Researcher: The target is the peptide transporter permease SapC from Streptomyces: MKTSKAILIATATVAVGILNAGRLQRGRTELAEKHHQETIELSREQHQQRLRLDTAALHQRLLAAIATDPEHCEIWNKGDITPEELANMVRVNRQISLNHLTFELGLTSPEKLLVQARSLMERPIVRDFWGKTRDFRSQESDGEATQTFIEILDREYAAAATEKPVVNTVA

The starting design is this nanobody: QLQLVESGGGLVQAGGSMRLSCAASGSEIDIRQGWHRQAPGKQRELVAAIGVGRTNYDDSVKGRFTISRDNTKNTVYLQMNSLKVEDTAVYYCARKAITDKYVYYYWGQGTQVTVSS

Predicted starting complex, target first:
């Protein structure tokens, strides 16, 4: 009885040690595979962000050319606004597009974007631009980040309209 | 922390009407509010959403359901008319909000709506 208990305890101790070693090796292999998959996904994400940045830079240069060159501006004018009004709308679009890109890249938090949006919507020309374009941007929206960006700007757009309504003054 | 409490569910005959309410308590910055539903054995689906100057409805409920908001009571409503047996589901209110530095989705506990034929 006493010898049998000692053998049983010693055997159980060795068996537990073997099972723990096998569990540790399997755990290390699974962790290595998980890290490899995470590295691949990070690399793909960084490549997509690089493509977005490069494309946005090209877009920014096009918008700047339109905004500063009357002949480029006229190509896009339907004839229902002045060239100056069109150039100003393009300049507002440049700023909003930059805010959108920095938000999509995670360079600005939702809280920081609220502050930026509030400042933007203080300007009547920005509110006019956003009011005219928000539905189109919503229909073109692709992905959660773009949808969240539009929703944050919409909130500050409405808040600015409530705080500072357009008042016709005869003075 | 935002807390959402639904009310107004229950049993109703087909063709009838029902109004769901979702009251919120706590402070946070809402950017979208809405209602979802989940029928037994099905995935949760959007029913209606309300944002700034726009509403969005699932095609199966357009013309029958109306989402509205009372900002003074911090409450969102879903008026459901011409109810069909297919509308039977657990209805959840939802809010998309900014809390600290993040966007969170907040859900109510759900309220059962049962439409009998």
């Amino acid at each position: 009885m006493k010898t049998s208990k000692a053998i049983l305890i010693a055997t159980a101790t060795v068996a537990v040690g073997i099972l723990n070693a096998g569990r540790l090796q399997r755990g290390r292999t699974e962790l290595a595979e998980k890290h490899h998959q995470e590295t691949i996904e990070l690399s793909r994400e960084q490549h997509q962000q690089r493509l977005r940045l490069d494309t946005a830079a090209l877009h920014q240069r096009l918008l700047a050319a339109i905004a500063t060159d009357p002949e480029h501006c006229e190509i896009w004018n339907k004839g229902d606004i002045t060239p100056e009004e069109l150039a100003n709308m393009v300049r507002v679009n440049r700023q909003i597009s930059l805010n959108h890109l920095t938000f999509e890249l995670g360079l600005t938090s939702p809280e920081k974007l609220l502050v930026q949006a509030r400042s933007l919507m203080e300007r009547p020309i920005v509110r006019d631009f956003w009011g005219k374009t928000r539905d189109f941007r919503s229909q073109e929206s692709d992905g959660e980040a773009t949808q969240t960006f539009i929703e944050i700007l919409d909130r500050e757009y409405a808040a600015a309209a409530t705080e500072k309504p357009v008042v016709n003054t005869v003075a | 922390q935002l807390q959402l409490v639904e009310s107004g569910g229950g049993l109703v005959q087909a063709g009838g009407s029902m109004r769901l309410s979702c009251a919120a308590s706590g402070s946070e910055i809402d950017i979208r509010q809405g209602w979802h539903r989940q029928a037994p054995g099905k995935q949760r689906e959007l029913v209606a959403a309300i944002g700034v100057g726009r509403t969005n409805y699932d095609d199966s409920v357009k013309g029958r359901f109306t989402i509205s908001r009372d900002n003074t009571k911090n409450t969102v409503y879903l008026q459901m008319n011409s109810l069909k047996v297919e509308d039977t589901a657990v209805y959840y209110c939802a809010r998309k909000a900014i809390t600290d530095k993040y966007v969170y989705y907040y859900w109510g506990q759900g309220t059962q709506v049962t439409v009998s034929s």

How does it sit on the target?

Modeller: All the structures and outcomes here are computed predictions, with no experimental measurement behind them. Numbering runs sequentially along each chain, without an antibody scheme.

The nanobody covers a mostly helical site. In CDR1, Ile29 lies against the target's Leu114 and Arg155, Asp30 makes a backbone hydrogen bond to Arg155, Ile31 rests on Glu151 and Ile152, and Arg32 pairs with Glu151. In CDR2, Val52 and Arg54 meet the target around Arg134 and Asp154. In CDR3, Lys96 forms salt bridges with the target's Glu144 and Glu151, Tyr105 hydrogen-bonds to Glu144, and Ile98 and Val103 cover Pro110.

Researcher: The binder's Ile98 contacts the target's Pro110, Leu114 and Ile152. What does Ile98→Gly do?

Modeller: It is predicted to impair binding severely, and the variant has no reliable placement on the target. Removing the side chain probably leaves this hydrophobic patch uncovered and may loosen CDR3.

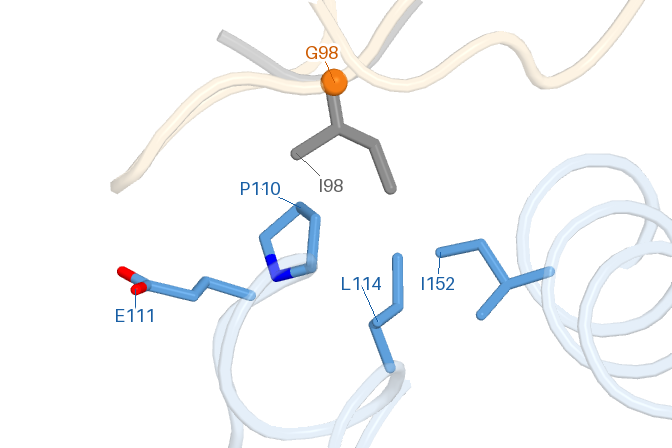
Ile98→Gly beside Pro110, Leu114 and Ile152, with the old side chain in gray, the new residue in orange and target residues in blue. Dashes in these pictures mark polar contacts in a single prediction; the discussion ignores those that don't recur across predictions.

Researcher: What about Ile31→Leu, where the isoleucine rests on the target's Glu151 and Ile152?

Modeller: The predicted effect is positive, and this variant becomes the parent sequence. Leucine keeps the same partners, while the binder's Lys96 loses its packing against Thr148. The contacts don't explain the gain, though leucine's different branching may fit more comfortably.

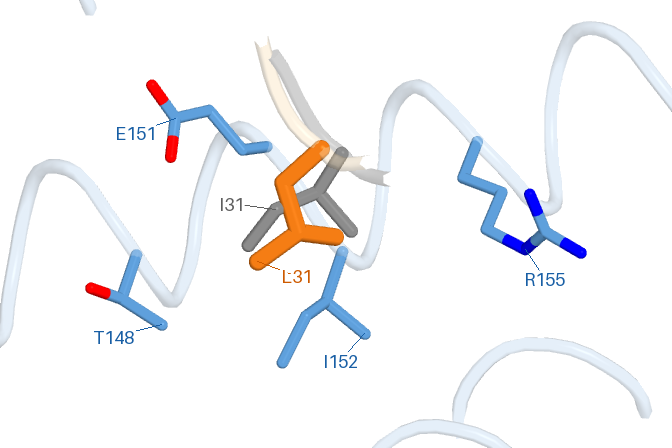
Ile31→Leu with the target's Thr148, Glu151, Ile152 and Arg155.

Researcher: Take Ile98→Leu with Lys101→Ile. Ile98 covers the hydrophobic patch, while Lys101 only grazes the target's Ser109, Pro110 and Glu111.

Modeller: The pair is strongly disfavored by the calculation, and no dependable binding arrangement emerges. Leucine may be the wrong shape for the patch, or isoleucine may disturb the loop at 101; their effects can't be separated.

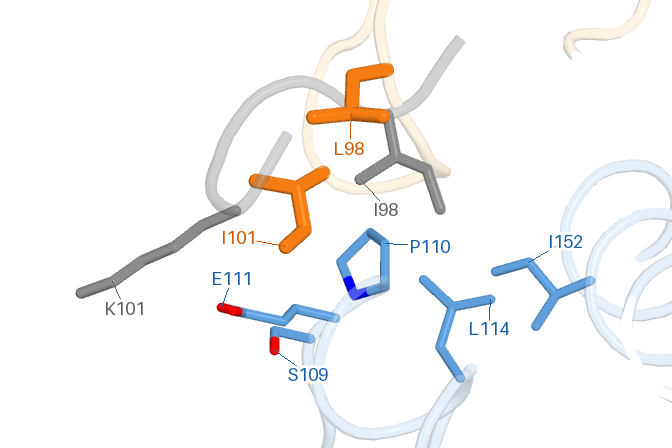
Ile98→Leu and Lys101→Ile, laid onto the parent's pose, near the target's Pro110, Glu111, Leu114 and Ile152.

Researcher: And Leu31→Phe, replacing the leucine against the target's Glu151 and Ile152?

Modeller: This is expected to be a much weaker binder. Its position on the target is uncertain, but a plausible cause is that the rigid ring needs more room than the helix surface allows.

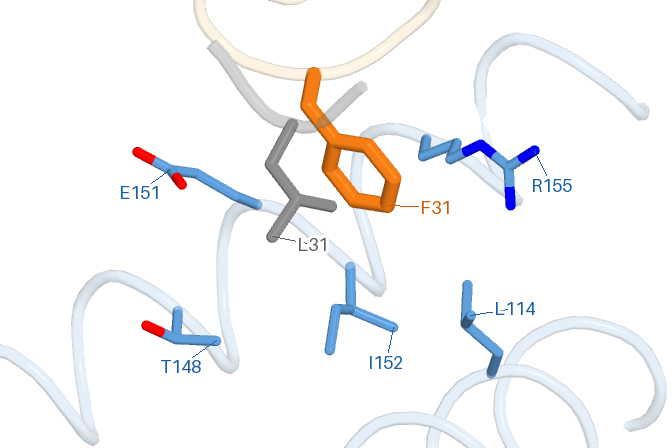
Leu31→Phe among the target's Leu114, Glu151, Ile152 and Arg155.

Researcher: How does Ile98→Val fare on the target's Pro110, Leu114 and Ile152?

Modeller: It is predicted to impair binding. Valine still meets Pro110 and Leu114 but no longer reaches Ile152, and the binder's Arg54 loses its salt bridge to Asp154. Isoleucine's extra carbon seems to help span the patch.

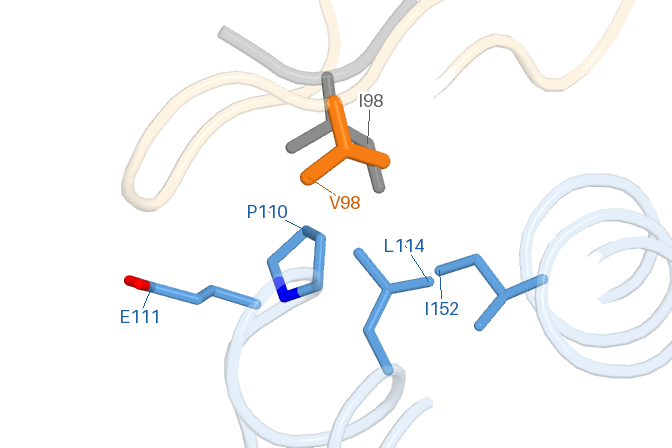
Ile98→Val with the target's Pro110, Leu114 and Ile152.

Researcher: Consider Gly53→Leu with Arg54→Thr. Gly53 hardly contacts the target's Arg134. Arg54 sits close to that arginine, forms salt bridges with Asp135 and Asp154, and hydrogen-bonds to Ser138.

Modeller: Together they are predicted to improve binding, and both enter the parent sequence. Leu53 settles against the target's Arg134, Asp154 and Tyr157. Thr54 merely brushes Arg134, and the binder's Val52 loses its backbone hydrogen bond to that residue. New packing, perhaps with relief of repulsion between the arginines, apparently outweighs the lost polar bonds.

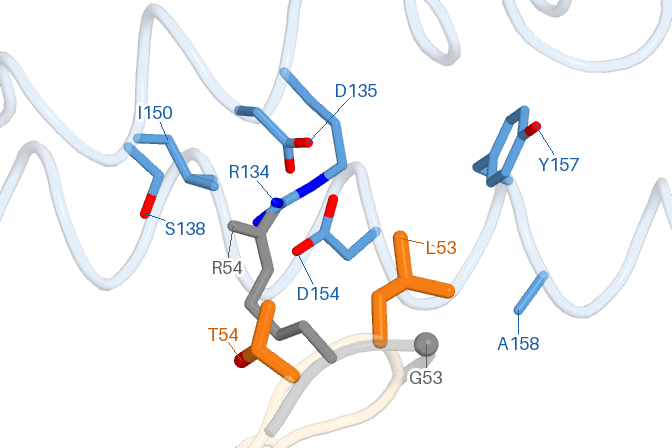
Gly53→Leu and Arg54→Thr near the target's Arg134, Asp135, Ser138, Asp154 and Tyr157.

Researcher: Lys96 pairs with the target's Glu144 and Glu151 and hydrogen-bonds to Thr148. What happens with Lys96→Tyr?

Modeller: The predicted effect is negative. Tyrosine hydrogen-bonds to Glu144 and Thr148, but the salt bridges disappear, as does the bond from the binder's Tyr105 to Glu144. This acidic spot probably prefers a positive charge.

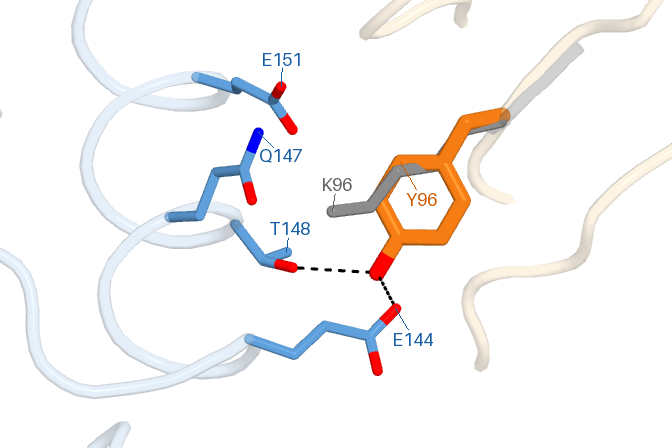
Lys96→Tyr with the target's Glu144, Thr148 and Glu151.

Researcher: Suppose Arg32→Leu comes with Ile98→Val. Arg32 has a salt bridge to the target's Glu151, and Ile98 spans Pro110, Leu114 and Ile152.

Modeller: That variant is expected to be a weaker binder. Leu32 scarcely reaches Glu151, and Val98 again misses Ile152. Losing the salt bridge may contribute, but valine is disfavored alone, so the cost at 32 is unclear.

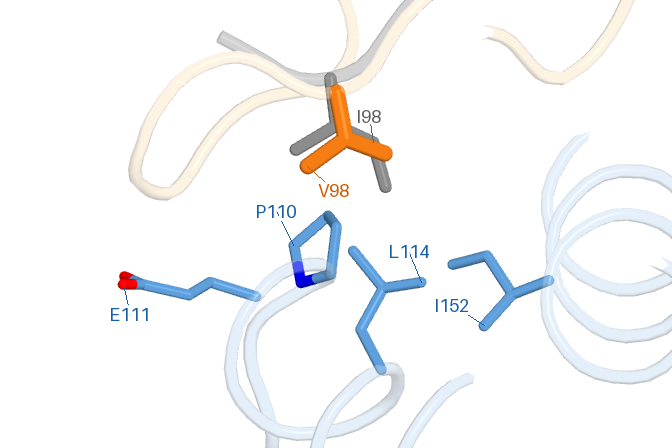
Ile98→Val beside the target's Pro110, Glu111, Leu114 and Ile152.

Researcher: What of Asp30→Ile with Leu31→Tyr? In this parent, Asp30 only skims the target's Arg155, while Leu31 lies on Glu151 and Ile152.

Modeller: The predicted effect is strongly negative, with no trustworthy pose. Crowding by tyrosine would agree with the phenylalanine result, although the substitution at 30 could also be responsible.

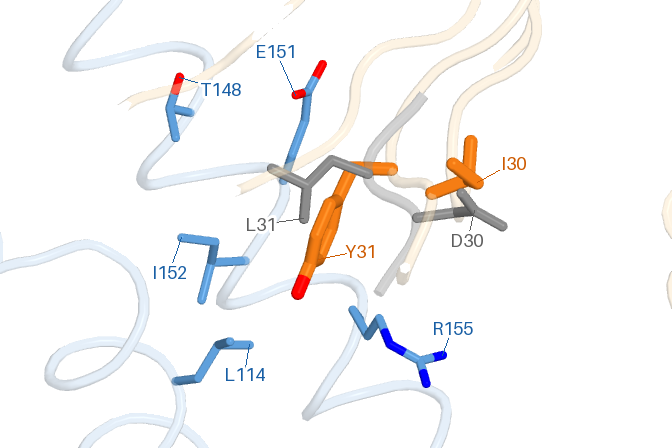
Asp30→Ile and Leu31→Tyr near the target's Glu151, Ile152 and Arg155.

Researcher: Leu53 contacts the target's Arg134, Asp154 and Tyr157. What does Leu53→Gly do with Thr54 still present?

Modeller: It is predicted to impair binding greatly. Glycine makes no lasting contact with the target. This suggests that leucine's packing is central to the earlier paired gain, and that removing Arg54 is not enough.

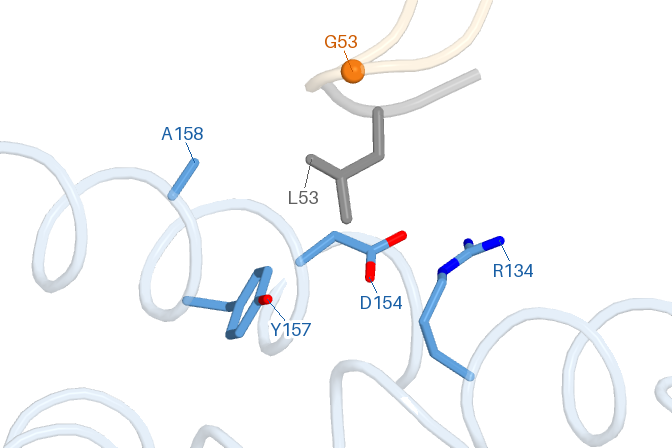
Leu53→Gly with the target's Arg134, Asp154, Tyr157 and Ala158.

Researcher: How about Leu31→Arg, at the contact with the target's Glu151 and Ile152?

Modeller: The calculation heavily disfavors it and gives no convincing placement. Despite the nearby glutamate, a long, charged side chain probably fits poorly against Ile152, and the target's Arg155 may repel it.

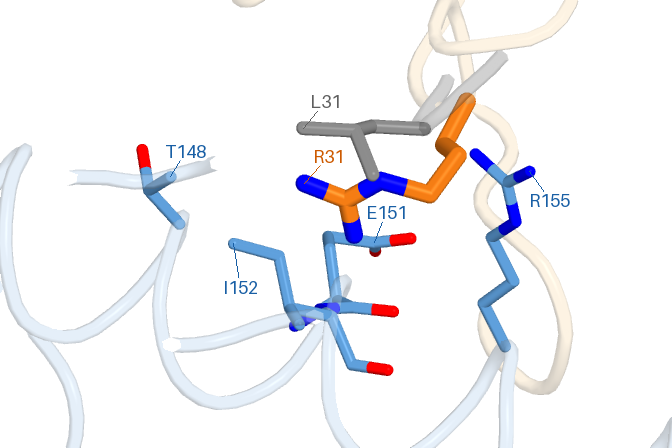
Leu31→Arg beside the target's Glu151, Ile152 and Arg155.

Researcher: And Lys101→Asn, where lysine lightly touches the target's Ser109, Pro110 and Glu111?

Modeller: Predicted binding is essentially unchanged, so the parent keeps lysine. Asparagine hydrogen-bonds to Ser109 and rests against Glu111, with a backbone hydrogen bond there too. Such bonds at the rim may simply replace bonds to water.

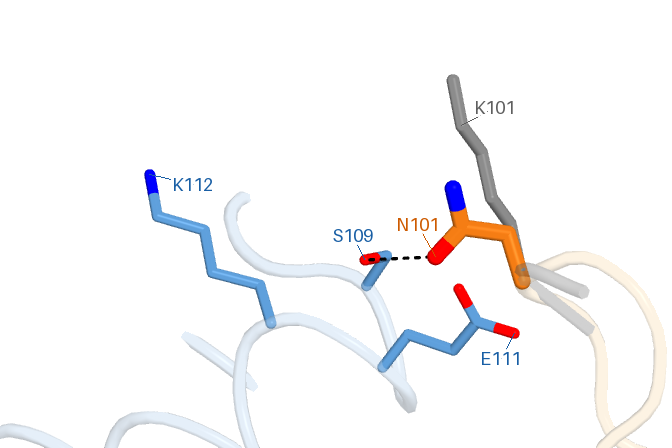
Lys101→Asn with the target's Ser109, Glu111 and Lys112.

Researcher: Asp100 has only marginal contact with the target's Glu111. What does Asp100→Lys change?

Modeller: The predicted effect is neutral, and aspartate stays. Lysine also hardly reaches Glu111, so the position is probably too peripheral for its charge to matter.

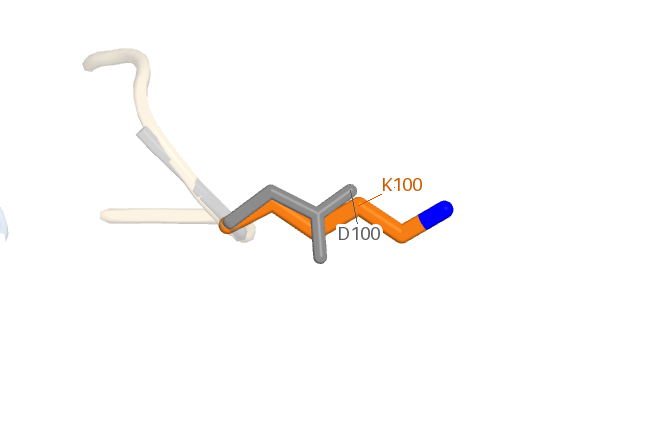
Asp100→Lys, with no target residue close enough to be drawn.

Researcher: Val52 now lies against the target's Asp154 and Arg155. What about Val52→Ala?

Modeller: It is favored by the calculation and joins the parent sequence. Alanine keeps those partners. Elsewhere, the binder's Leu53 gains packing against Ala158, while Ile98 loses it against Leu114. The smaller side chain may let CDR2 settle more snugly on the helix.

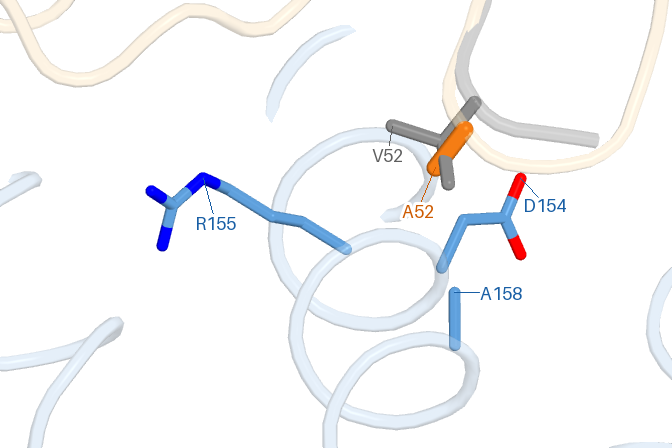
Val52→Ala beside the target's Asp154, Arg155 and Ala158.

Researcher: Take Ile29→Tyr with Arg32→Lys. Ile29 contacts the target's Leu114 and Arg155, and Arg32 lies against Glu151 in a salt bridge.

Modeller: The variant is expected to bind about as well as the parent, and neither substitution is kept. Tyrosine retains the packing and adds a hydrogen bond to the target's Glu156, while lysine preserves the salt bridge. Each seems to do much the same job as its predecessor.

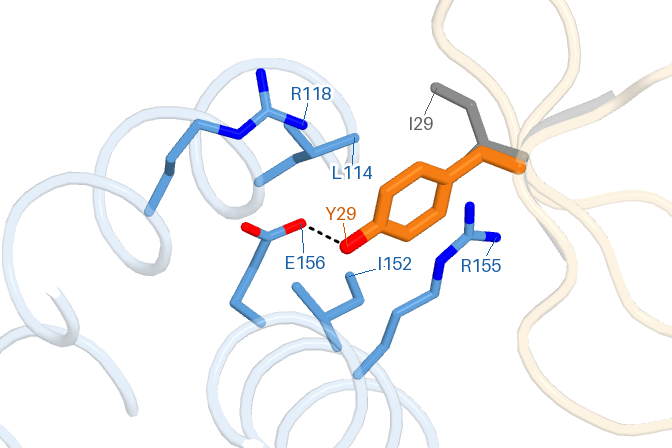
Ile29→Tyr with the target's Leu114, Arg155 and Glu156.

Researcher: Tyr102 just brushes the target's Pro110. How does Tyr102→Arg fare?

Modeller: Predicted binding stays about level, so tyrosine remains. Arginine makes similarly faint contact with Pro110, although the binder's Lys101 now leans on Glu111. Position 102 probably contributes little directly.

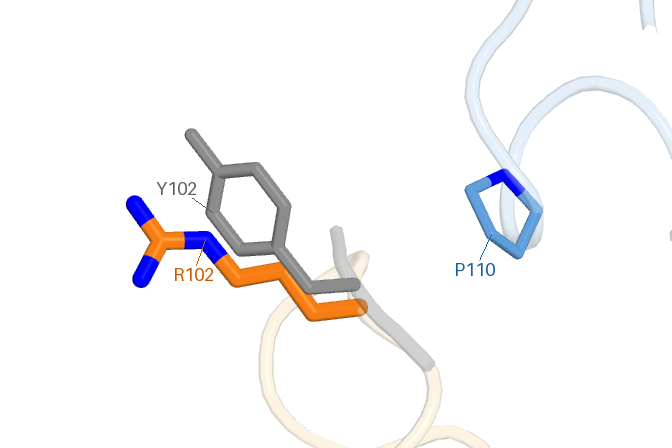
Tyr102→Arg near the target's Pro110.

Researcher: Which design is best overall?

Modeller: The one carrying Ile31→Leu, Val52→Ala, Gly53→Leu and Arg54→Thr: QLQLVESGGGLVQAGGSMRLSCAASGSEIDLRQGWHRQAPGKQRELVAAIGALTTNYDDSVKGRFTISRDNTKNTVYLQMNSLKVEDTAVYYCARKAITDKYVYYYWGQGTQVTVSS

It is expected to be a much stronger binder than the starting design, though confidence in its modelled interface is only moderate.

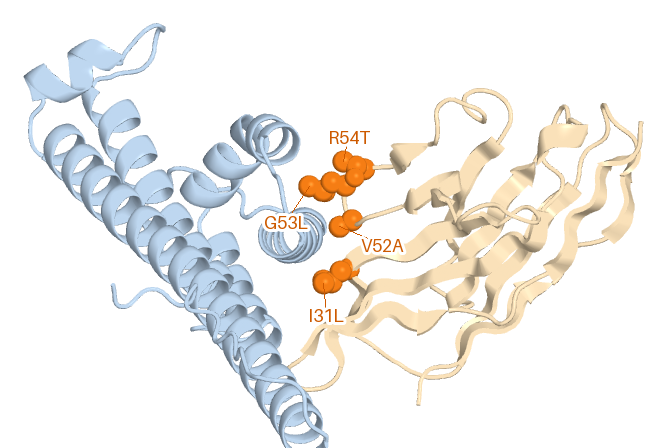
The final complex, with the target in pale blue, the binder in pale orange and side chains that differ from the start as orange spheres.

Researcher: So what does this target want from a binder?

Modeller: The predictions favor aliphatic side chains of closely matched size. On the binder, that means leucine at 31 against the target's Glu151 and Ile152, isoleucine at 98 across Pro110 and Ile152, and leucine at 53 against Asp154, Tyr157 and Ala158, flanked by a small alanine at 52 and threonine at 54.

They also favor lysine at 96 for the target's Glu144 and Glu151. Either arginine or lysine at 32 can pair with Glu151, and isoleucine or tyrosine at 29 can cover Leu114 and Arg155. The binder's Asp30, Val103 and Tyr105 complete the interface.

The calculations argue against aromatic rings or arginine at 31, shorter side chains at 98, glycine at 53 and loss of the charge at 96. The single substitutions at 100 to 102 bring no predicted gain, even where they add hydrogen bonds.